# Reading the interface between a minibinder and a universal stress protein

The starting design was a 66-residue minibinder, modelled with one strand paired against a strand of its target, a universal stress protein from Actinomycetes.

Target sequence: MIIAVAHSRTPAGRAALDLALRESVLRGAELVVLHVVDRAESATSEAEDAVRASIAEHVPTIEGAGDVPTRIATAATRGDVAEAILGLAAEASAELLVIGSRRRSPVGKLIMGSTVQRVLLDSPVPVLVTRG

Starting binder sequence: MKLDEALGLFLYQKFDKFDEFDLIINFDKKSETEADVTVESLQDMTDDEKQQISQLFKDAFKLVGQ

This is the structural model for those sequences.
């Protein structure tokens, strides 16, 4: 089984990565971390190393996560982040896609963000949306 | 109308536990306004709660498609 998770430097993205690692342990899955950058020049080894460091920060906090086969898939897009996420997940043959959501605005209004909404509506596989 | 706006309208029907769940959601689109929606949670969720959340997403999808 392959689980994909959309990477982001936000609190929601960190929660998504944590949840994806926990689910990969429980399901005996491989994890693919999806890294979308705003242009090809941003797809550097330094940017990928930062993603790898983020994964490494989570692993010690989760029993068994060190045994999860994990890799990074990177794509560049100028505008359609949801399409890039869905494309990378499809290329990886992911069976579950994990994405972080803030879910509520500071005033309590329900929000999910345009990327999360597009992924939910257009994903050919189940989407795990974090509580935030 | 966006999905989160549509969901907000139906949440005023008082499903208080909505924010307690990490949700696994699958839309099986039948048309621009109709979908079969499967909902599971990583937390314990009753069959009634699953049905309520599934209907919430189904109704919100219909409104978004209008």
């Amino acid at each position: 089984m392959i689980i994909a998770v959309a990477h982001s430097r936000t609190p929601a993205g960190r929660a998504a990565l944590d949840l994806a690692l926990r689910e990969s342990v429980l399901r005996g899955a491989e994890l693919v971390v999806l890294h979308v950058v705003d242009r090809a020049e941003s797809a550097t080894s330094e940017a990928e190393d930062a993603v790898r460091a983020s994964i490494a920060e989570h692993v010690p906090t989760i029993e068994g996560a060190g045994d999860v086969p994990t890799r990074i898939a990177t794509a560049a897009t100028r505008g359609d982040v949801a399409e890039a996420i869905l494309g990378l997940a499809a290329e990886a043959s992911a069976e579950l896609l994990v994405i972080g959501s803030r879910r509520r605005s500071p005033v309590g209004k329900l929000i999910m963000g345009s990327t999360v909404q597009r992924v939910l509506l257009d994903s050919p596989v189940p989407v795990l949306v974090t509580r935030g | 109308m966006k999905l989160d706006e549509a969901l907000g309208l139906f949440l005023y029907q008082k499903f208080d536990k909505f924010d307690e769940f990490d949700l696994i959601i699958n839309f099986d689109k039948k048309s621009e306004t109709e979908a079969d929606v499967t909902v599971e949670s990583l937390q314990d969720m009753t069959d009634d709660e699953k049905q309520q959340i599934s209907q919430l997403f189904k109704d919100a999808f219909k409104l978004v498609g209008q």

None of these binders was made or assayed; all structures and binding outcomes were computed.

In the binder's first strand, L23 and I25 formed backbone hydrogen bonds with target V129 and V127. Toward one end, binder D22 formed a salt bridge with target R131; toward the other, binder K29 paired with target D122. Binder L3, F27 and F61 gathered around L121 on a target helix. The binder's first helix also met target Q117 and the loop from L110 to M112, while the binder loop that followed faced target R103, R104 and R131.

Each variant carried one substitution and was compared with the reference, meaning the best design up to that point.

## 1. L3T

The L3T variant looked like a step backward in predicted binding. Binder L3, early in the first helix, had rested against target Q117 and L121, with a backbone hydrogen bond to Q117. Threonine made no lasting contact, and neighbouring D4 lost contacts with the target's L110 to M112 loop. A shorter, more polar side chain probably covered this patch poorly, and leucine stayed.

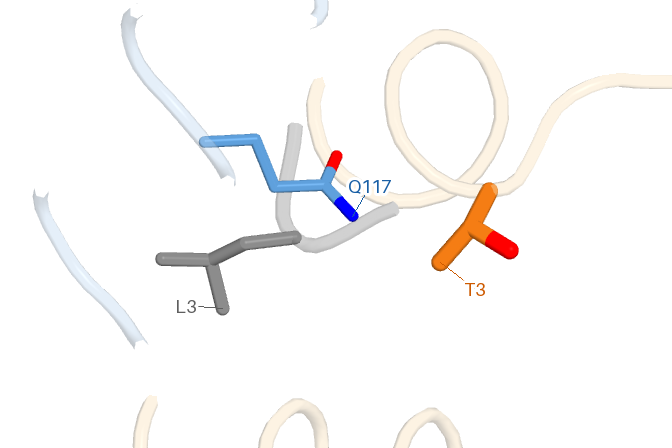
L3T near target Q117, with the old binder overlaid on the new pose, the old side chain in gray, the new one in orange and the target in blue. Throughout, dashed lines are the polar contacts of just the one model drawn; the text goes by what most predictions agree on, which may be fewer bonds.

## 2. I25Y

When it came to I25Y, predicted binding got worse. In the binder's pairing strand, tyrosine preserved isoleucine's backbone bond to target V127 and contact with L120, and also reached V129. However, the binder shifted, and its L3 left target Q117. The larger ring may have fitted only at the first helix's expense, so an added contact need not mean a better design. Isoleucine was retained.

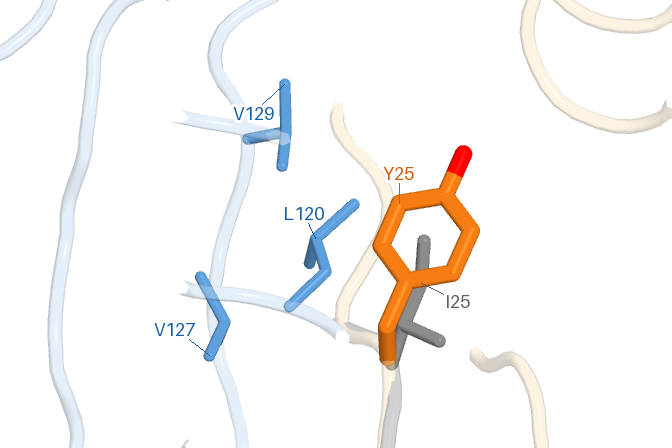
I25Y with target L120, V127 and V129.

## 3. K29P

Introduced into the reference, K29P produced a large loss in predicted binding. The binder's lysine had touched target L121, hydrogen-bonded to its backbone and paired with D122. The proline variant could not be placed reliably, so its contacts were unknown. Proline restricts the backbone and lacks an amide hydrogen, which may have distorted the strand. The substitution was dropped.

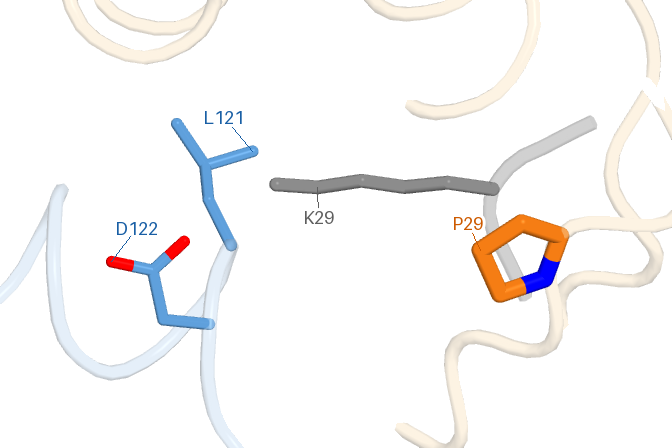
K29P with target L121 and D122.

## 4. L11F

In the L11F variant, the binder's modelled hold on the target was about the same. L11, in the binder's first helix, had only grazed target R104 and L110, and phenylalanine found no consistent partner. In this pose, the extra hydrophobic surface apparently had little to cover. The reference kept leucine.

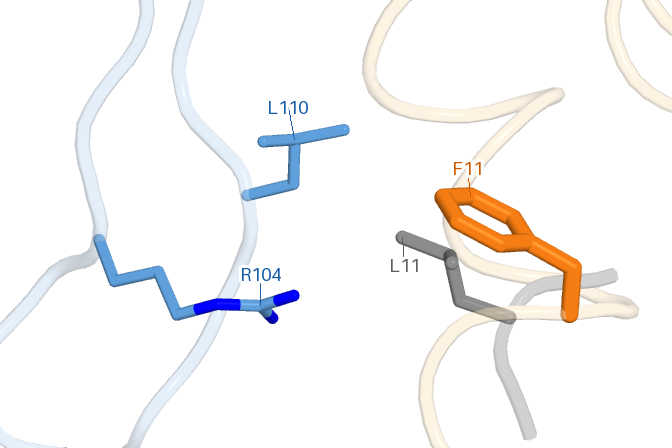
L11F with target R104 and L110.

## 5. D4V

With D4V, predicted binding weakened. From the first helix, binder D4 had lain along target L110, I111 and M112, hydrogen-bonding to the M112 backbone and to Q117. Valine kept only the packing and backbone bond with Q117, and binder L3 lost its contacts too. Valine's side chain cannot accept hydrogen bonds, which plausibly loosened this end of the helix. Aspartate stayed.

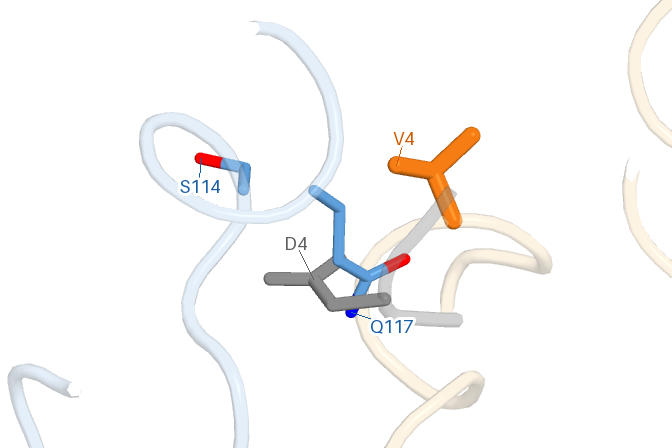
D4V with target S114 and Q117, the old binder overlaid on the new pose.

## 6. E20P

Honestly, the E20P variant looked like a large step backward in the predictions. E20, in the binder loop before the pairing strand, had bonded to target R131 through its backbone. No trustworthy pose emerged with proline, whose ring may have prevented the loop from taking the shape it needed. Glutamate was kept.

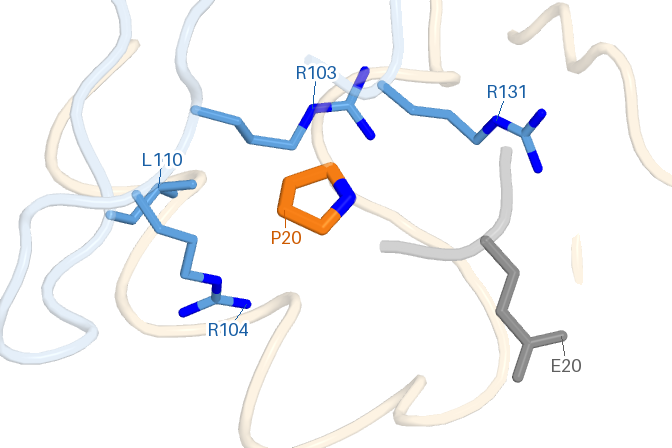
E20P overlaid on the earlier design's pose, with target R103, R104, L110 and R131.

## 7. D22N

As for D22N, computed binding got worse. Binder D22 had touched target L19 and held R131 through both a salt bridge and a hydrogen bond to its backbone. Asparagine stayed against L19 but bonded to target T130 instead, and some first-helix contacts disappeared. Because the two side chains are nearly the same size, the missing negative charge was a likely cause. The reference was unchanged.

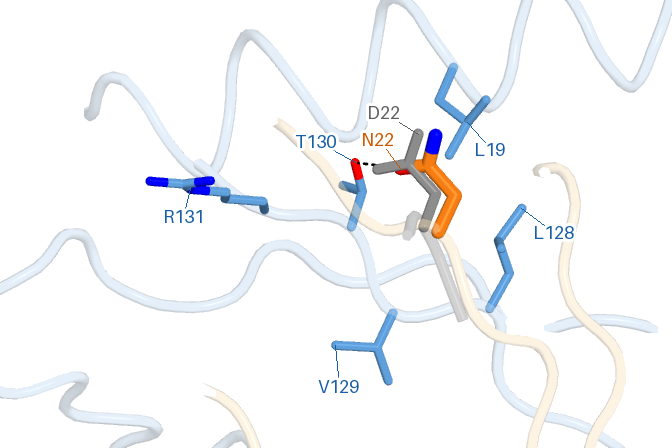
D22N with target L19, T130 and R131.

## 8. L7I

Placed in the reference, L7I produced a loss in predicted binding. Binder L7 had leaned on target L110, whereas isoleucine met Q117. Nearby, binder D4 lost its side-chain hydrogen bonds to target Q117 and the M112 backbone. Isoleucine branches closer to the backbone, which may have altered how the first helix sat. It was not carried forward.

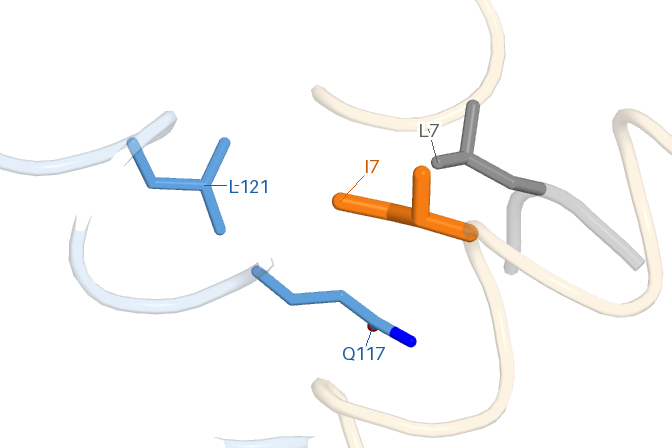
L7I with target Q117 and L121, the old binder overlaid on the new pose.

## 9. D22Q

In the D22Q variant, the binder's predicted hold was weaker. Glutamine still touched target L19 but made none of aspartate's interactions with R131. Binder F18 and F21 gained backbone bonds to the target, while binder L3 disengaged. Both neutral amides had now fared worse, suggesting that this strand position benefited from a negative charge. Aspartate remained.

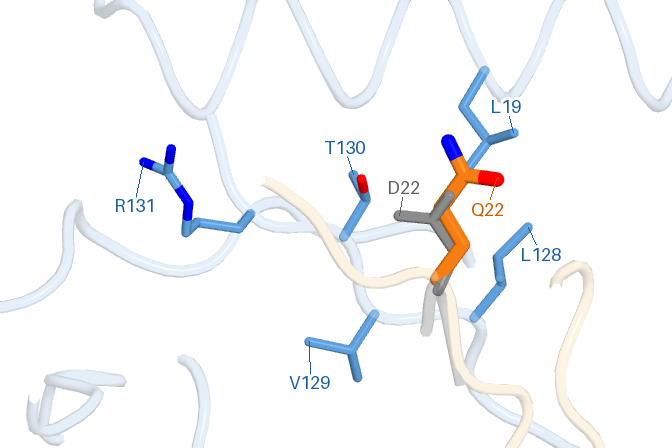
D22Q with target L19, T130 and R131.

## 10. K29Y

With K29Y, predicted binding weakened sharply. Tyrosine maintained a hydrogen bond to the backbone of target L121 but lost lysine's packing there and its salt bridge to D122. The pose also shifted, taking binder L3 off target Q117 and L121. Accommodating a bulky ring on this part of the strand may have mattered more than losing the charge. Lysine stayed.

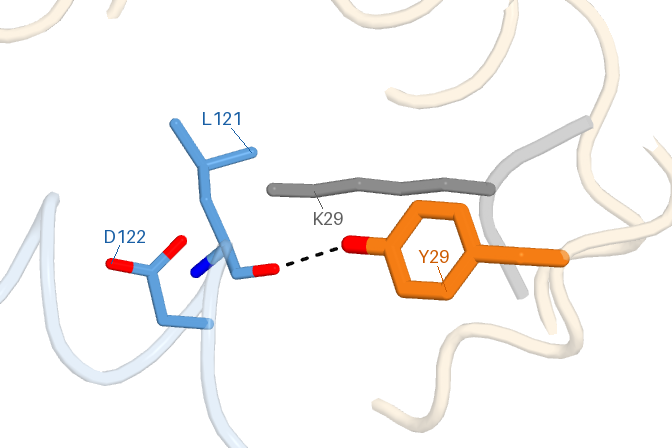
K29Y with target L121 and D122.

## 11. F61M

The F61M variant looked like a major setback for predicted binding. F61 had reached from the binder's second helix to target L121. Methionine made no persistent contact, and the binder moved, losing contacts at L3 and D4. The rigid ring probably supported the hydrophobic cluster around target L121 better than a flexible chain could. Phenylalanine was retained.

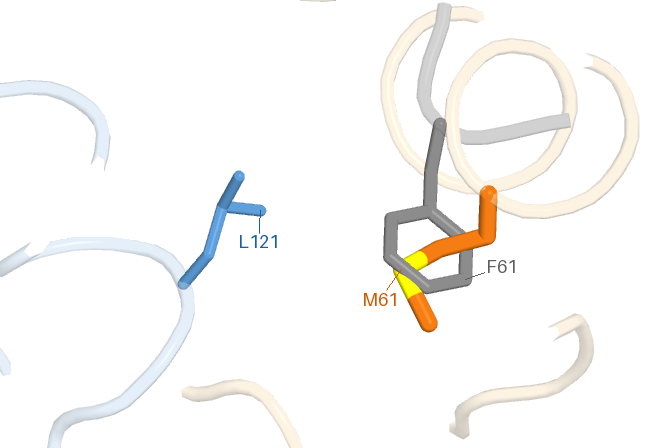
F61M with target L121.

## 12. K14L

When it came to K14L, predicted binding got better, and this variant became the reference. Neither lysine nor leucine at this first-helix position touched the target consistently, so direct contacts did not explain the gain.

The pose changed, however. Binder L3 left target Q117 and L121, binder L7 settled against L121, and binder L11 engaged target M112 and L120. Leucine may have altered the helix's packing within the binder, presenting its hydrophobic face more fully to the target.

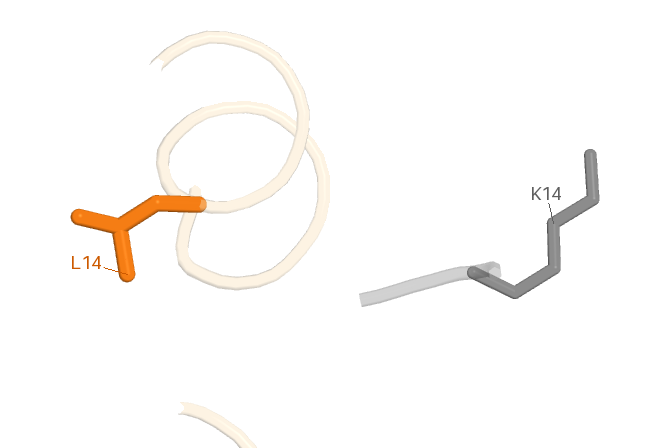
K14L with the old binder overlaid on the new pose and no target residue near enough to draw.

## 13. K29G

Introduced into the new reference, K29G produced no net change in predicted binding. Glycine gave up both lysine's hydrogen bond to the target L121 backbone and its salt bridge to D122. These apparently contributed little in this pose, as often happens where water competes for polar groups. That suggested proline and tyrosine had suffered from their shapes, although they were tried before K14L. The reference kept lysine.

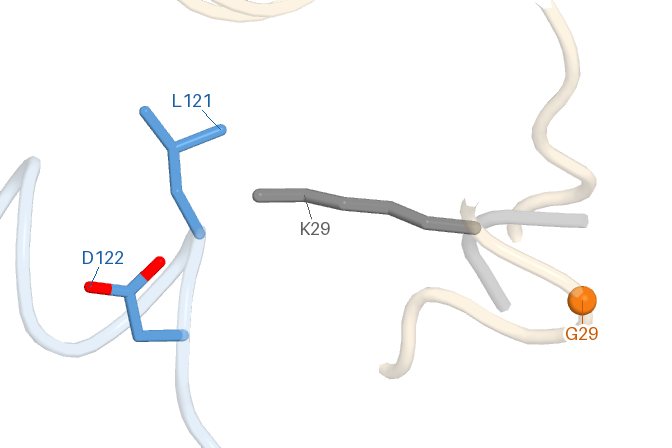
K29G with target L121 and D122.

## 14. L7M

In the L7M variant, the binder's computed hold was essentially unchanged. Methionine rested against target L121 just as leucine had. Both are hydrophobic and, unlike isoleucine in the earlier pose, unbranched next to the backbone, which may explain why the helix tolerated the exchange. Leucine stayed.

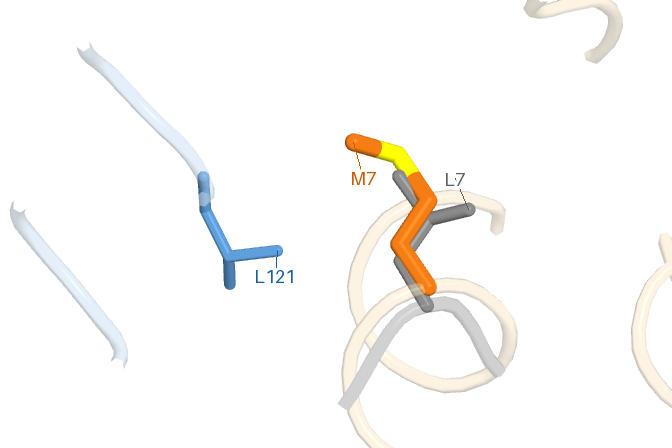
L7M with target L121.

## 15. D16E

With D16E, predicted binding fell steeply. D16, late in the binder's first helix, had held target R104 through a salt bridge and a backbone hydrogen bond. Glutamate made no stable contact, and the salt bridges from binder E20 to target R103 and binder K29 to target D122 also vanished. Since charge was conserved, the extra methylene probably spoiled the geometry. Aspartate was kept.

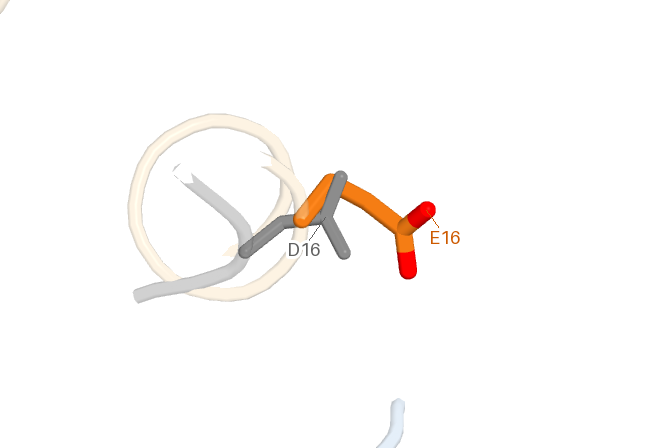
D16E with the old binder overlaid on the new pose and no target residue within drawing range.

## 16. D22N

Tried again, now alongside K14L, D22N looked like a large step backward in predicted binding. In this reference, binder D22 touched target L19 and T130 and hydrogen-bonded to T130, with no salt bridge to R131. Asparagine preserved most of that, yet binder D16 lost its backbone bond to target R104, and binder E20 its salt bridge to R103. The local contacts hardly explained so large a loss; the charge may have acted at longer range on the target's arginines. Aspartate again remained.

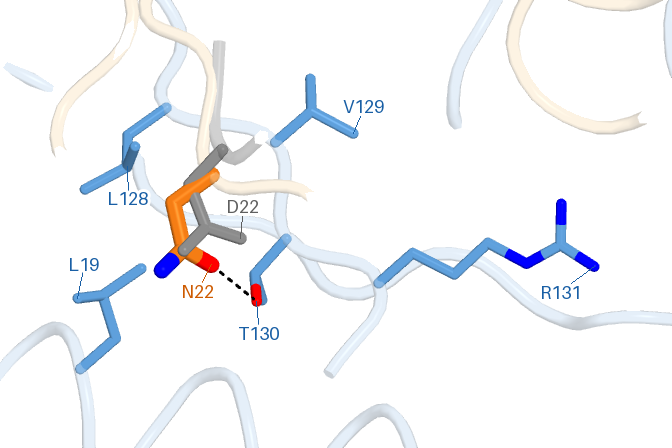
D22N with target L19, L128, V129, T130 and R131.

## 17. N26Q

As for N26Q, predicted binding got better, and the substitution joined K14L in the reference. In the pairing strand, binder N26 had touched only target P126. Glutamine kept that contact, added V125 and hydrogen-bonded to the backbone of P124. Its extra methylene apparently brought the amide within reach of this target loop.

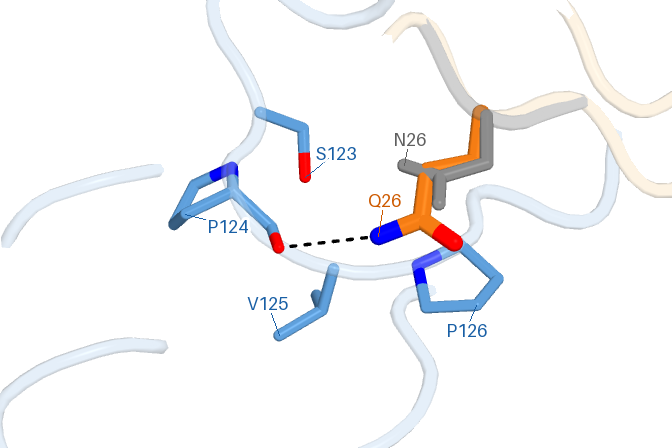
N26Q with target S123, P124, V125 and P126.

## 18. F18D

Introduced into that reference, F18D produced a large loss in predicted binding. Binder loop residue F18 had bonded to target R131 through its backbone, whereas aspartate made no lasting contact. Binder D4, L11 and Y12 also lost contact with target L121, M112 and L110, respectively. The ring may have braced the loop and first helix from within the binder, a role that another negative charge could not fill. Phenylalanine stayed.

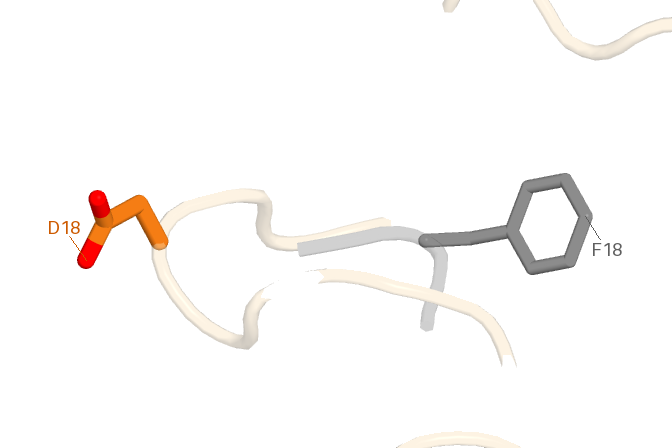
F18D with the old binder overlaid on the new pose and no target residue close enough to show.

## The final design and what the target wants

The best design carried K14L and N26Q. It was predicted to bind far better than the starting design, and its interface was modelled with confidence.

Final binder sequence: MKLDEALGLFLYQLFDKFDEFDLIIQFDKKSETEADVTVESLQDMTDDEKQQISQLFKDAFKLVGQ

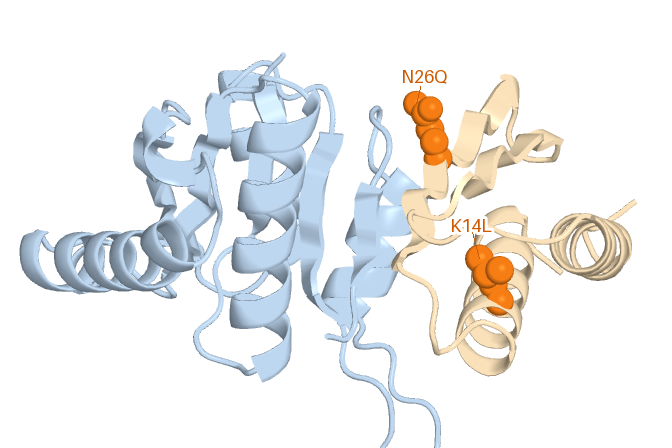
The whole final complex, with the target in pale blue, the binder in pale orange and the K14L and N26Q side chains as orange spheres.

The predictions favored a binder whose strand paired with target V127 and V129 through I25 and L23. Hydrophobic side chains flanked that pairing: binder I25 and F27 met target L120, while binder I24 and L42 covered target L128. Glutamine at binder position 26 extended the interface to the target's P124 backbone.

They also favored hydrophobic cover over target L110, M112, L120 and L121, supplied by binder L7, L11, Y12 and F15. Leucine or methionine served at position 7. Leucine at 14 and phenylalanine at 18 and 61 were preferred to the alternatives tried, perhaps because they helped position the contacting residues.

Near target R103, R104 and R131, the preferred design was acidic, with binder D16, D19 and E20 forming salt bridges and D22 bonding to nearby target T130. The predictions favored aspartate specifically at 16 and 22, apparently for its length at the former and its charge at the latter. The salt bridge from binder K29 appeared dispensable once K14L was present.

In the starting pose, the predictions disfavored proline at binder positions 20 and 29, tyrosine at 25 and 29, and the β-branched replacements tried at 3, 4 and 7. Across both poses, they argued against assuming that a conservative substitution was safe, since even small changes could disturb contacts elsewhere in the interface.